# Shaping a minibinder against a DUF3575 protein

An aspartate marks this site on a DUF3575 domain-containing protein from Aquimarina. It lies on a strand among other acidic residues, where arginine and serine side chains from the starting minibinder converge on it. All structures and binding outcomes here are computed, not measured.

Target sequence: MRKIVLILTFMVSLLRTGYSQETITSNQDKIASANYKNSIRLLPLSALYGEINFEYERILKNNFSLLLQAYGDFSNTDVVSNGTLVPESNITAYEIGLEIGGRYYFSKRKNAPKGWFIGAGIIGGYKEVDYNASIFNPRDYDTVMIGGSIKGGYQWVFKSGFTVGAANRIQYTQELSGPMNTYIDVLPEISIGYSW

Starting binder: MRYLYDVFPAKDADGRDVTVRIEIDIELDRVDVIITLEYLDGSPPITYIFRKRGIAAGFLLRSQRSFSIEEAKRYALGEDQ

The predicted pose of the binder on its target:
């Protein structure tokens, strides 16, 4: 971690806290009273591309959190040759995995897990690919996946604890064996869940 | 909407010279990766279509987890035989 980044972050935090605290005691009370520490969410939009995705967030600092995400994915692709519309074969992939990462919340008037955020994480997974066709030689494989992601977005937490988020995610994953494919994805995310 | 992704020379599984044309056709309910092998000797071209169907398939920039464009190339050229 670079010393310059730590110094700048610390200096900004001190300036914000010092001025706000002297002028607005009620703002200190509001910050303290908005003390959500945990959040569990699902990402329903991912179902459109065959993924079930759950995330857990733990607030570590007023602006920082730890994020754990678990997913399962199914993908199917039809193969057609010479322009026929009837599939000659298909290829299916099953993937499961985890992401561990963090979020930085930077809205001036809000604490994590509320407001604008940027996040990043490391992905580890396992994928199995099956070629389901009578003409295919053994092309089936399995592989470990490794990767990373970045995302940016906004999160709402209501008084009840109900939580909604919107983000855009850029994700890079790499197969470590077999064909060693590389995947780059740009994915909109909607999250819904509960914070406490 | 259909657009050209890449064009390059290669050899097929039999060692014959081909021009590989890769096109992506994006519609609301499907995304096609279309790979055409154009033979320099005038043989009829061979076309492979790798199709994913689904609601809003064309709006999501999601890689095909069952295969990549790179795997589609290898399949069309017979390199994983």
């Amino acid at each position: 971690m670079r010393k310059i980044v730590l110094i700048l972050t610390f200096m900004v935090s001190l300036l914000r806290t010092g001025y706000s605290q002297e002028t607005i005691t009620s703002n200190q009370d509001k910050i303290a009273s908005a003390n959500y520490k945990n959040s569990i969410r699902l990402l329903p939009l991912s179902a459109l591309y065959g993924e079930i995705n759950f995330e857990y967030e733990r607030i570590l600092k007023n602006n920082f959190s730890l994020l754990l995400q678990a997913y399962g994915d199914f993908s199917n692709t039809d193969v057609v040759s010479n322009g026929t519309l009837v599939p000659e074969s298909n290829i299916t992939a099953y993937e499961i995995g985890l992401e561990i990462g963090g979020r930085y919340y930077f809205s001036k008037r809000k604490n994590a897990p509320k407001g604008w955020f940027i996040g990043a994480g490391i992905i580890g997974g396992y994928k199995e690919v099956d070629y389901n066709a009578s003409i295919f030689n053994p092309r089936d494989y399995d592989t470990v996946m490794i990767g990373g992601s970045i995302k940016g977005g906004y999160q709402w937490v209501f008084k009840s604890g109900f939580t909604v988020g919107a983000a855009n995610r850029i994700q890079y994953t790499q197969e470590l064996s077999g064909p060693m494919n590389t995947y780059i994805d740009v994915l909109p995310e909607i999250s819904i869940g509960y914070s406490w | 909407m259909r657009y050209l992704y890449d064009v390059f020379p290669a050899k097929d599984a039999d060692g014959r010279d081909v021009t590989v044309r890769i096109e992506i056709d994006i519609e609301l309910d499907r995304v096609d990766v279309i790979i055409t092998l154009e033979y320099l000797d005038g043989s009829p071209p061979i076309t492979y279509i790798f199709r994913k169907r689904g609601i809003a398939a064309g709006f999501l920039l999601r890689s095909q987890r069952s295969f990549s464009i790179e795997e589609a190339k290898r399949y069309a050229l017979g390199e994983d035989q």

Each design applies swaps to the template, the best binder so far.

## 1. L60F and E71D

Binder Leu60 rests against target Leu48, Tyr49 and Pro188. Binder Glu71 hydrogen-bonds to target Tyr131, Tyr141 and Asn181, near the like-charged Glu175. Following these swaps, predicted binding is stronger, and this design becomes the template.

Phe60 keeps the same partners, while Asp71 retains only Asn181. Fuller hydrophobic packing or reduced repulsion could explain the gain.

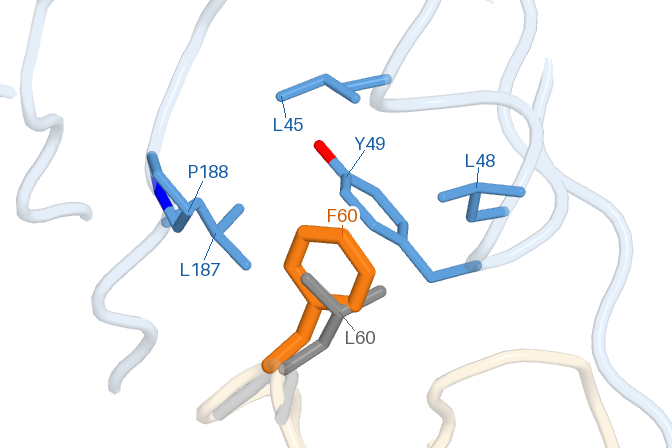
L60F beside target Leu48, Tyr49 and Pro188, with old side chains gray, new ones orange and target residues blue. Each close-up shows one of several predicted models, with close polar atoms joined by dashes; the discussion ignores those that don't recur across predictions.

## 2. I49R, R62Q, S63I and R65W

Binder Ile49 pairs its backbone with target Val80. In the binder's loop, Arg62, Ser63 and Arg65 all engage target Asp185. If these swaps are introduced, predicted binding suffers.

No reliable pose emerges. Stripping charge and hydrogen bonds from an acidic patch is a plausible cause, though no swap is isolated.

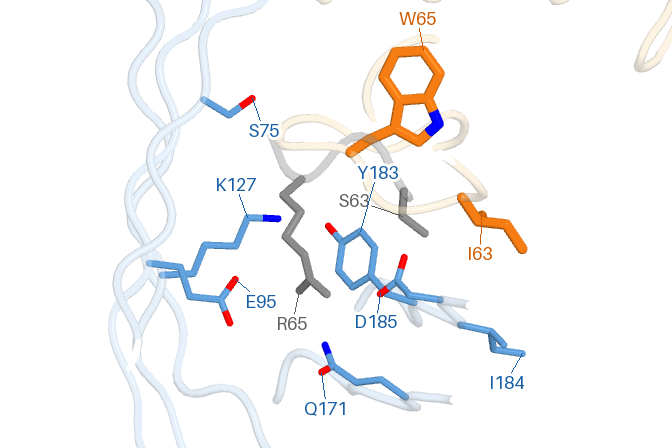
R65W and S63I near target Glu95, Tyr183 and Asp185.

## 3. F60S, R65L, S66D and E79D

Binder Phe60 covers the target's Leu48 patch, and binder Arg65 forms salt bridges with target Glu95 and Asp185. Binder Ser66 hydrogen-bonds to target Thr77; binder Glu79 has no lasting partner. This variant is predicted to bind less avidly than the template.

Its placement is uncertain. It gives up hydrophobic bulk and probably brings negative charge toward an already acidic surface.

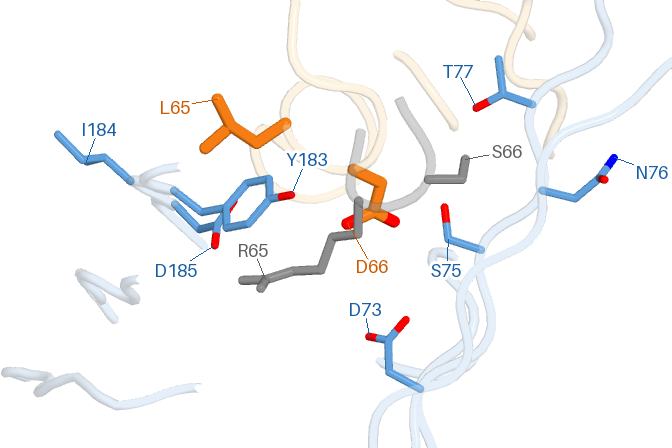
R65L and S66D, overlaid on the earlier pose, near target Asp73, Thr77 and Asp185.

## 4. I46N and S66N

Binder Ile46 grazes target Asn82, while binder Ser66 nestles against target Ser75, Ile91 and Thr92. The computed verdict on these swaps is destabilizing for binding.

The model finds no convincing arrangement. Asparagine may be too large for the serine's niche, although I46N could contribute.

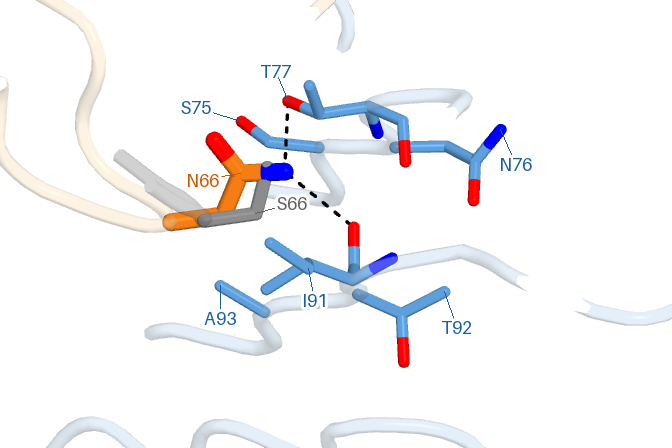
S66N among target Ser75, Thr77, Ile91 and Thr92.

## 5. K52I and R62F

Binder Lys52 brushes target Tyr49, Ser75 and Asn76. Binder Arg62 makes salt bridges with target Glu51, Asp73 and Asp185. With these swaps, modelled binding is much weaker.

The pose is unresolved. Phenylalanine cannot compensate clustered carboxylates, making R62F the likelier culprit.

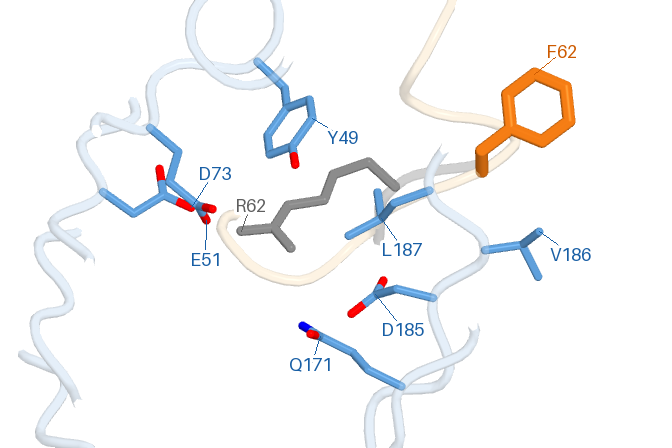
R62F facing target Glu51, Asp73 and Asp185.

## 6. Y75F

Tyr75, on the binder's helix, leans on target Phe136. If Y75F is introduced, predicted binding improves, and the swap enters the template.

Phe75 reaches target Ile135 as well. Removing the hydroxyl probably lets the ring settle against this hydrophobic loop.

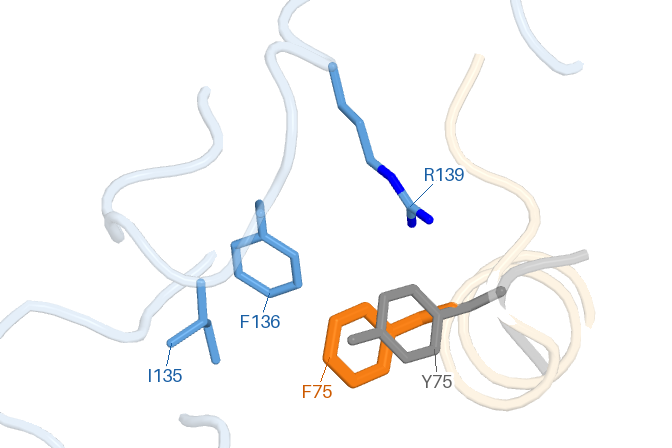
Y75F beside target Ile135, Phe136 and Arg139.

## 7. S66L

Binder Ser66 now hydrogen-bonds to both Ser75 and Thr77 of the target. The S66L variant is expected to bind far less avidly than the template.

Leu66 lies against target Asp73, Phe74, Ser75 and Ala93, and binder Leu61 loses its backbone pairing with target Val186. A bulky side chain without a hydroxyl apparently displaces the loop.

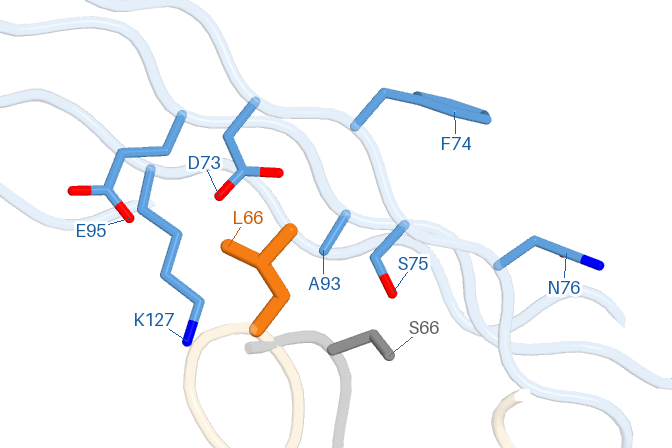
S66L near target Asp73, Phe74, Ser75 and Ala93.

## 8. K52T and S66L

Binder Lys52 skims target Asn76, and binder Ser66 holds target Ser75 and Thr77. Here the predicted verdict is strongly destabilizing.

Thr52 gains a hydrogen bond to target Thr77, but the pairing with target Val186 disappears again. The new bond evidently cannot offset the leucine.

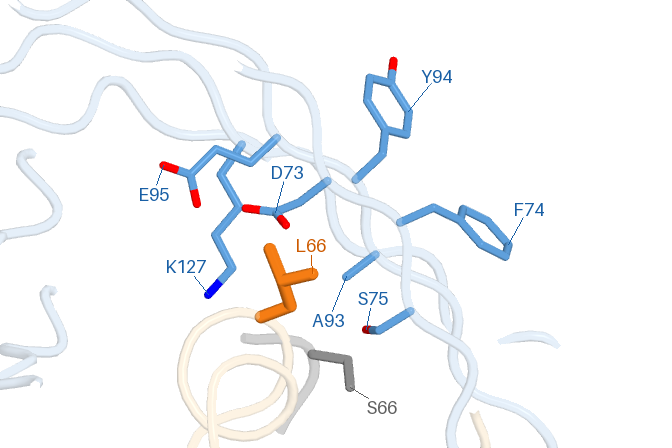
S66L near target Phe74, Ser75 and Lys127.

## 9. A56G and F67L

Binder Ala56 just reaches target Leu48; binder Phe67 sits against target Thr77, Ile91 and Tyr131. Following these swaps, binding is expected to weaken.

Gly56 has no steady partner, and Leu67 loses Tyr131. The smaller side chain at 67 may fill that surface less well.

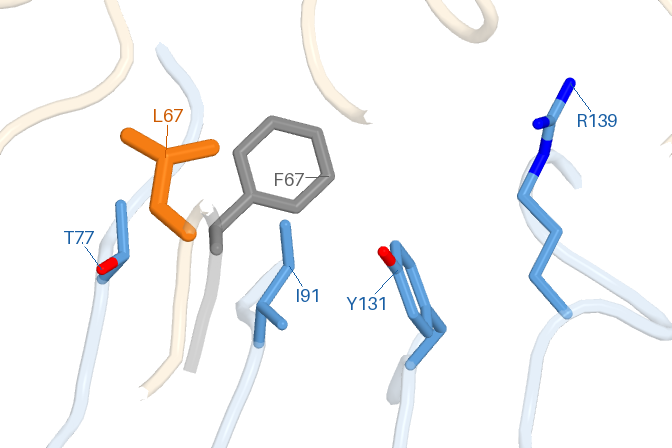
F67L near target Thr77, Ile91 and Tyr131.

## 10. I55F

Ile55, in a binder loop, makes no persistent target contact. If I55F is introduced, predicted binding is about the same, and the template stands.

Phe55 only grazes target Leu48, presumably burying too little surface to matter.

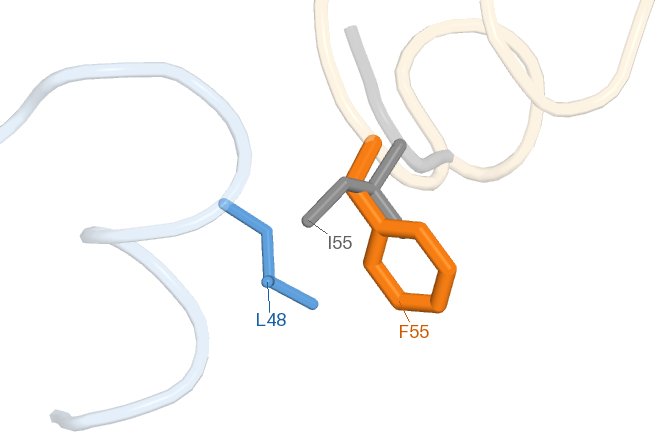
I55F near target Leu48.

## 11. F50R and F67D

Binder Phe50 lies on target Val79, and binder Phe67 on target Thr77, Ile91 and Tyr131. This variant is expected to bind much less avidly than the template.

No dependable pose results. Burying charges in place of these rings would probably be costly, though their separate effects are unknown.

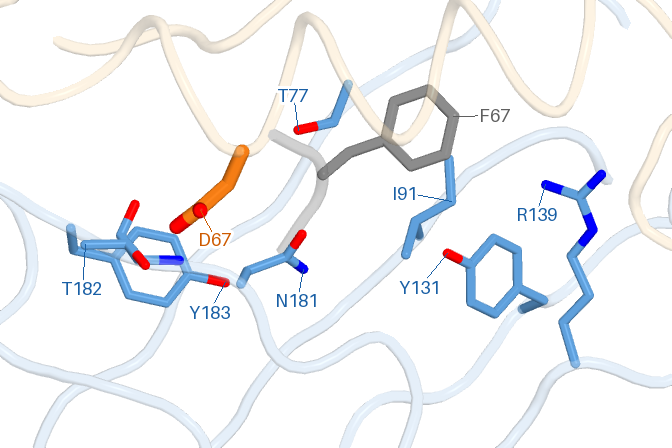
F67D, overlaid on the earlier pose, near target Thr77, Ile91 and Tyr131.

## 12. I46D, A56G, F59L and Q64N

Binder Ile46 and Phe59 lack steady partners, Ala56 brushes target Leu48, and binder Gln64 hydrogen-bonds to target Thr77. The computed verdict is stabilizing, and all these swaps join the template.

Asn64 bonds to target Ser75 as well as Thr77, Asp46 approaches target Asn82, and Gly56 and Leu59 make no lasting contact. The shorter amide may fit better, but credit cannot be divided. Tolerance of A56G here points toward F67L as the problem in design 9.

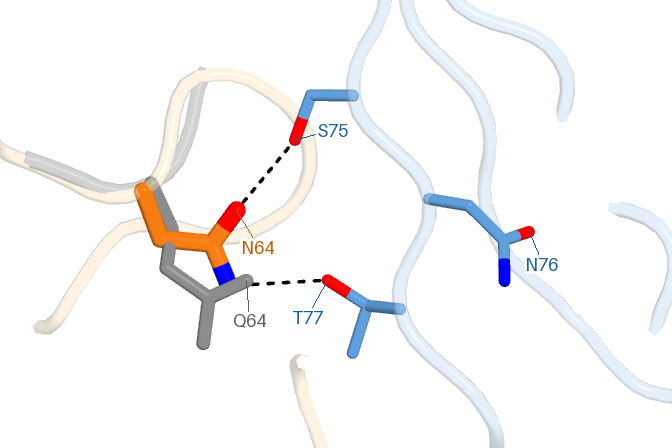
Q64N beside target Ser75, Asn76 and Thr77.

## 13. S66L and D80A

Binder Ser66 bonds to target Ser75 and Thr77, while binder Asp80 forms a salt bridge with target Arg139. After these swaps, predicted binding is far weaker.

Leu66 contacts target Asp73 and Ser75, Ala80 loses its partner, and binder Arg62 releases target Asp185. The leucine's earlier behavior could account for this, leaving the cost of D80A unclear.

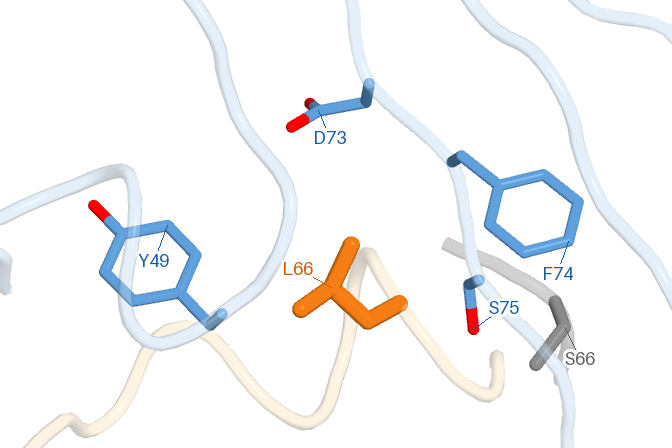
S66L near target Asp73 and Ser75, with the old binder overlaid on the new pose.

## 14. I26D and R51K

Ile26, on the binder's second strand, scarcely meets target Lys3. Binder Arg51 pairs its backbone with target Asp78. If these swaps are introduced, modelled binding is severely impaired.

Lys51 keeps that pairing and touches target Val80, while Asp26 has no stable partner. The pose shifts, losing packing against target Ile135 and Phe136. These contacts do not reveal why; Asp26 may disturb the binder's fold.

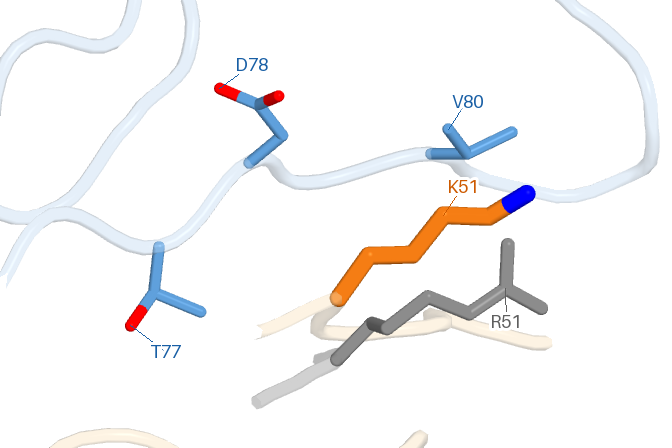
R51K near target Thr77, Asp78 and Val80.

## 15. P45Y and S68L

Binder Pro45 lightly touches target Asn82, and binder Ser68 hydrogen-bonds to target Asn181. The variant is predicted to bind far less avidly than the template.

Tyr45 remains peripheral, but Leu68 moves onto target Ser75 and Ile91 as the binder repositions. Replacing a small polar anchor with a hydrophobic group may drive the rearrangement.

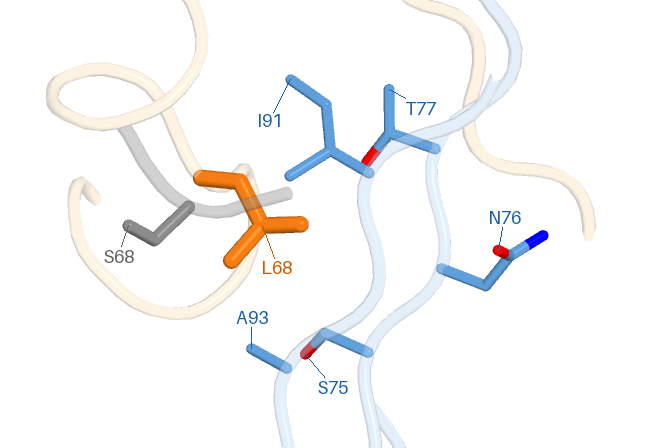
S68L near target Ser75 and Ile91, with the old binder overlaid on the new pose.

## 16. R51I and Q81R

Binder Arg51 holds target Asp78 through its backbone, and the binder's terminal Gln81 brushes target Asn137 and Arg139. The predicted verdict is stabilizing, making this design the template.

Ile51 preserves the pairing, and binder Arg81 and Asp80 gain backbone hydrogen bonds to target Asn137. Isoleucine's preference for strands or a better-anchored tail could be responsible.

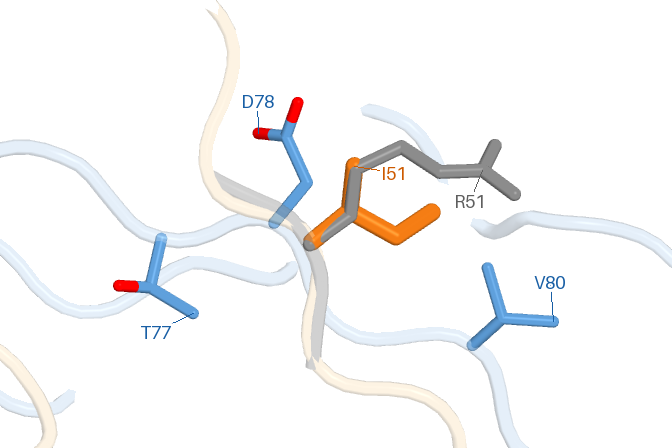
R51I near target Thr77, Asp78 and Val80.

## 17. R62P, S66K, F67Q and R81L

Binder Arg62 engages the target's acidic cluster, and binder Ser66 and Phe67 both contact target Thr77 and Ile91. Binder Arg81 bonds to target Asn137. Following these swaps, expected binding falls sharply.

The binder moves: Gln67 lands on target Tyr183, and the other new residues find no steady partners. Losing several anchors together probably unseats the loop.

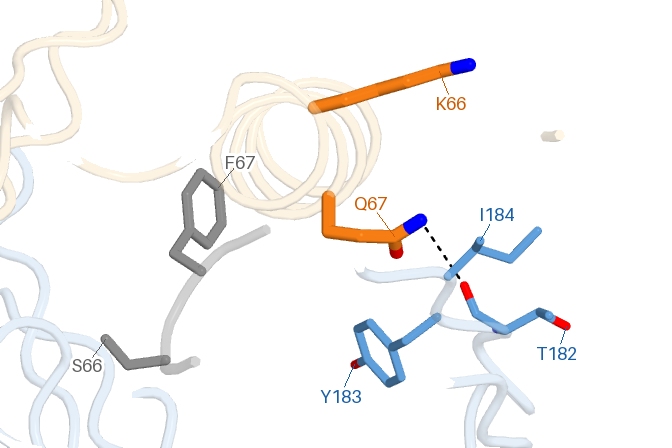
S66K and F67Q near target Thr182, Tyr183 and Ile184, with the old binder overlaid on the new pose.

## 18. N64Q and E70T

Binder Asn64 hydrogen-bonds to target Ser75 and Thr77, and binder Glu70 to the backbone of target Thr182. If these swaps are introduced, predicted binding is impaired.

Both new side chains make only glancing contacts, and those bonds vanish. This agrees with design 12 in suggesting asparagine at 64, although E70T may share the blame.

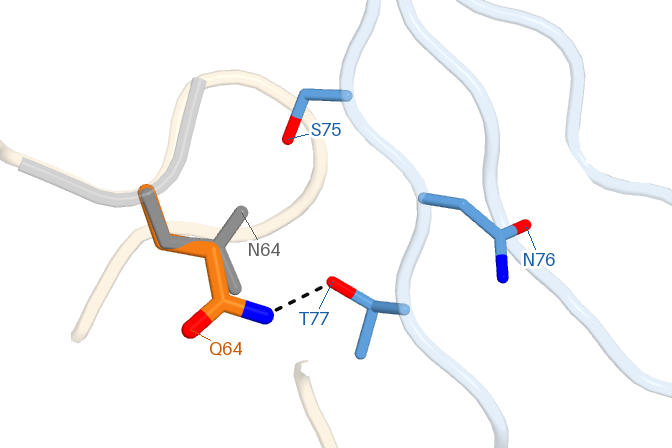
N64Q beside target Ser75, Asn76 and Thr77.

## What the target wants

Design 16 is the best overall, with a confidently modelled interface and far better predicted binding than the start. It carries L60F, E71D, Y75F, I46D, A56G, F59L, Q64N, R51I and Q81R.

Final binder: MRYLYDVFPAKDADGRDVTVRIEIDIELDRVDVIITLEYLDGSPPDTYIFIKRGIGAGLFLRSNRSFSIEDAKRFALGEDR

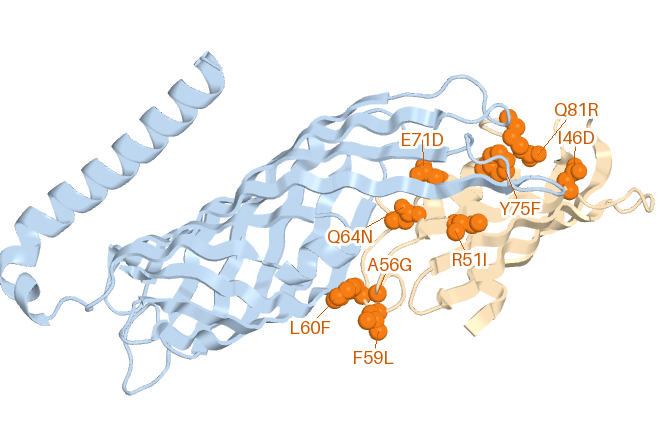
The final complex, with the target pale blue, the binder pale orange and changed side chains as orange spheres.

The predictions favor a binder strand whose positions 47, 49 and 51 pair by backbone with target Asn82, Val80 and Asp78, followed by a closely fitted loop. There, binder Arg62 and Arg65 meet the acidic cluster around target Asp185, supported by binder Ser63. Small polar side chains suit binder positions 64 and 66, facing target Ser75 and Thr77, and 68 and 71, facing target Asn181.

They also favor phenylalanines at binder positions 50 and 67 over target Ile91 and its neighbors, at 60 against target Leu48, Tyr49 and Pro188, and at 75 against target Ile135 and Phe136. Much of this evidence comes from combined swaps; only Y75F improves predicted binding when tried alone. The changes to avoid, by these predictions, are removing the loop arginines, putting charge in place of the contacting rings and, most clearly, enlarging binder Ser66.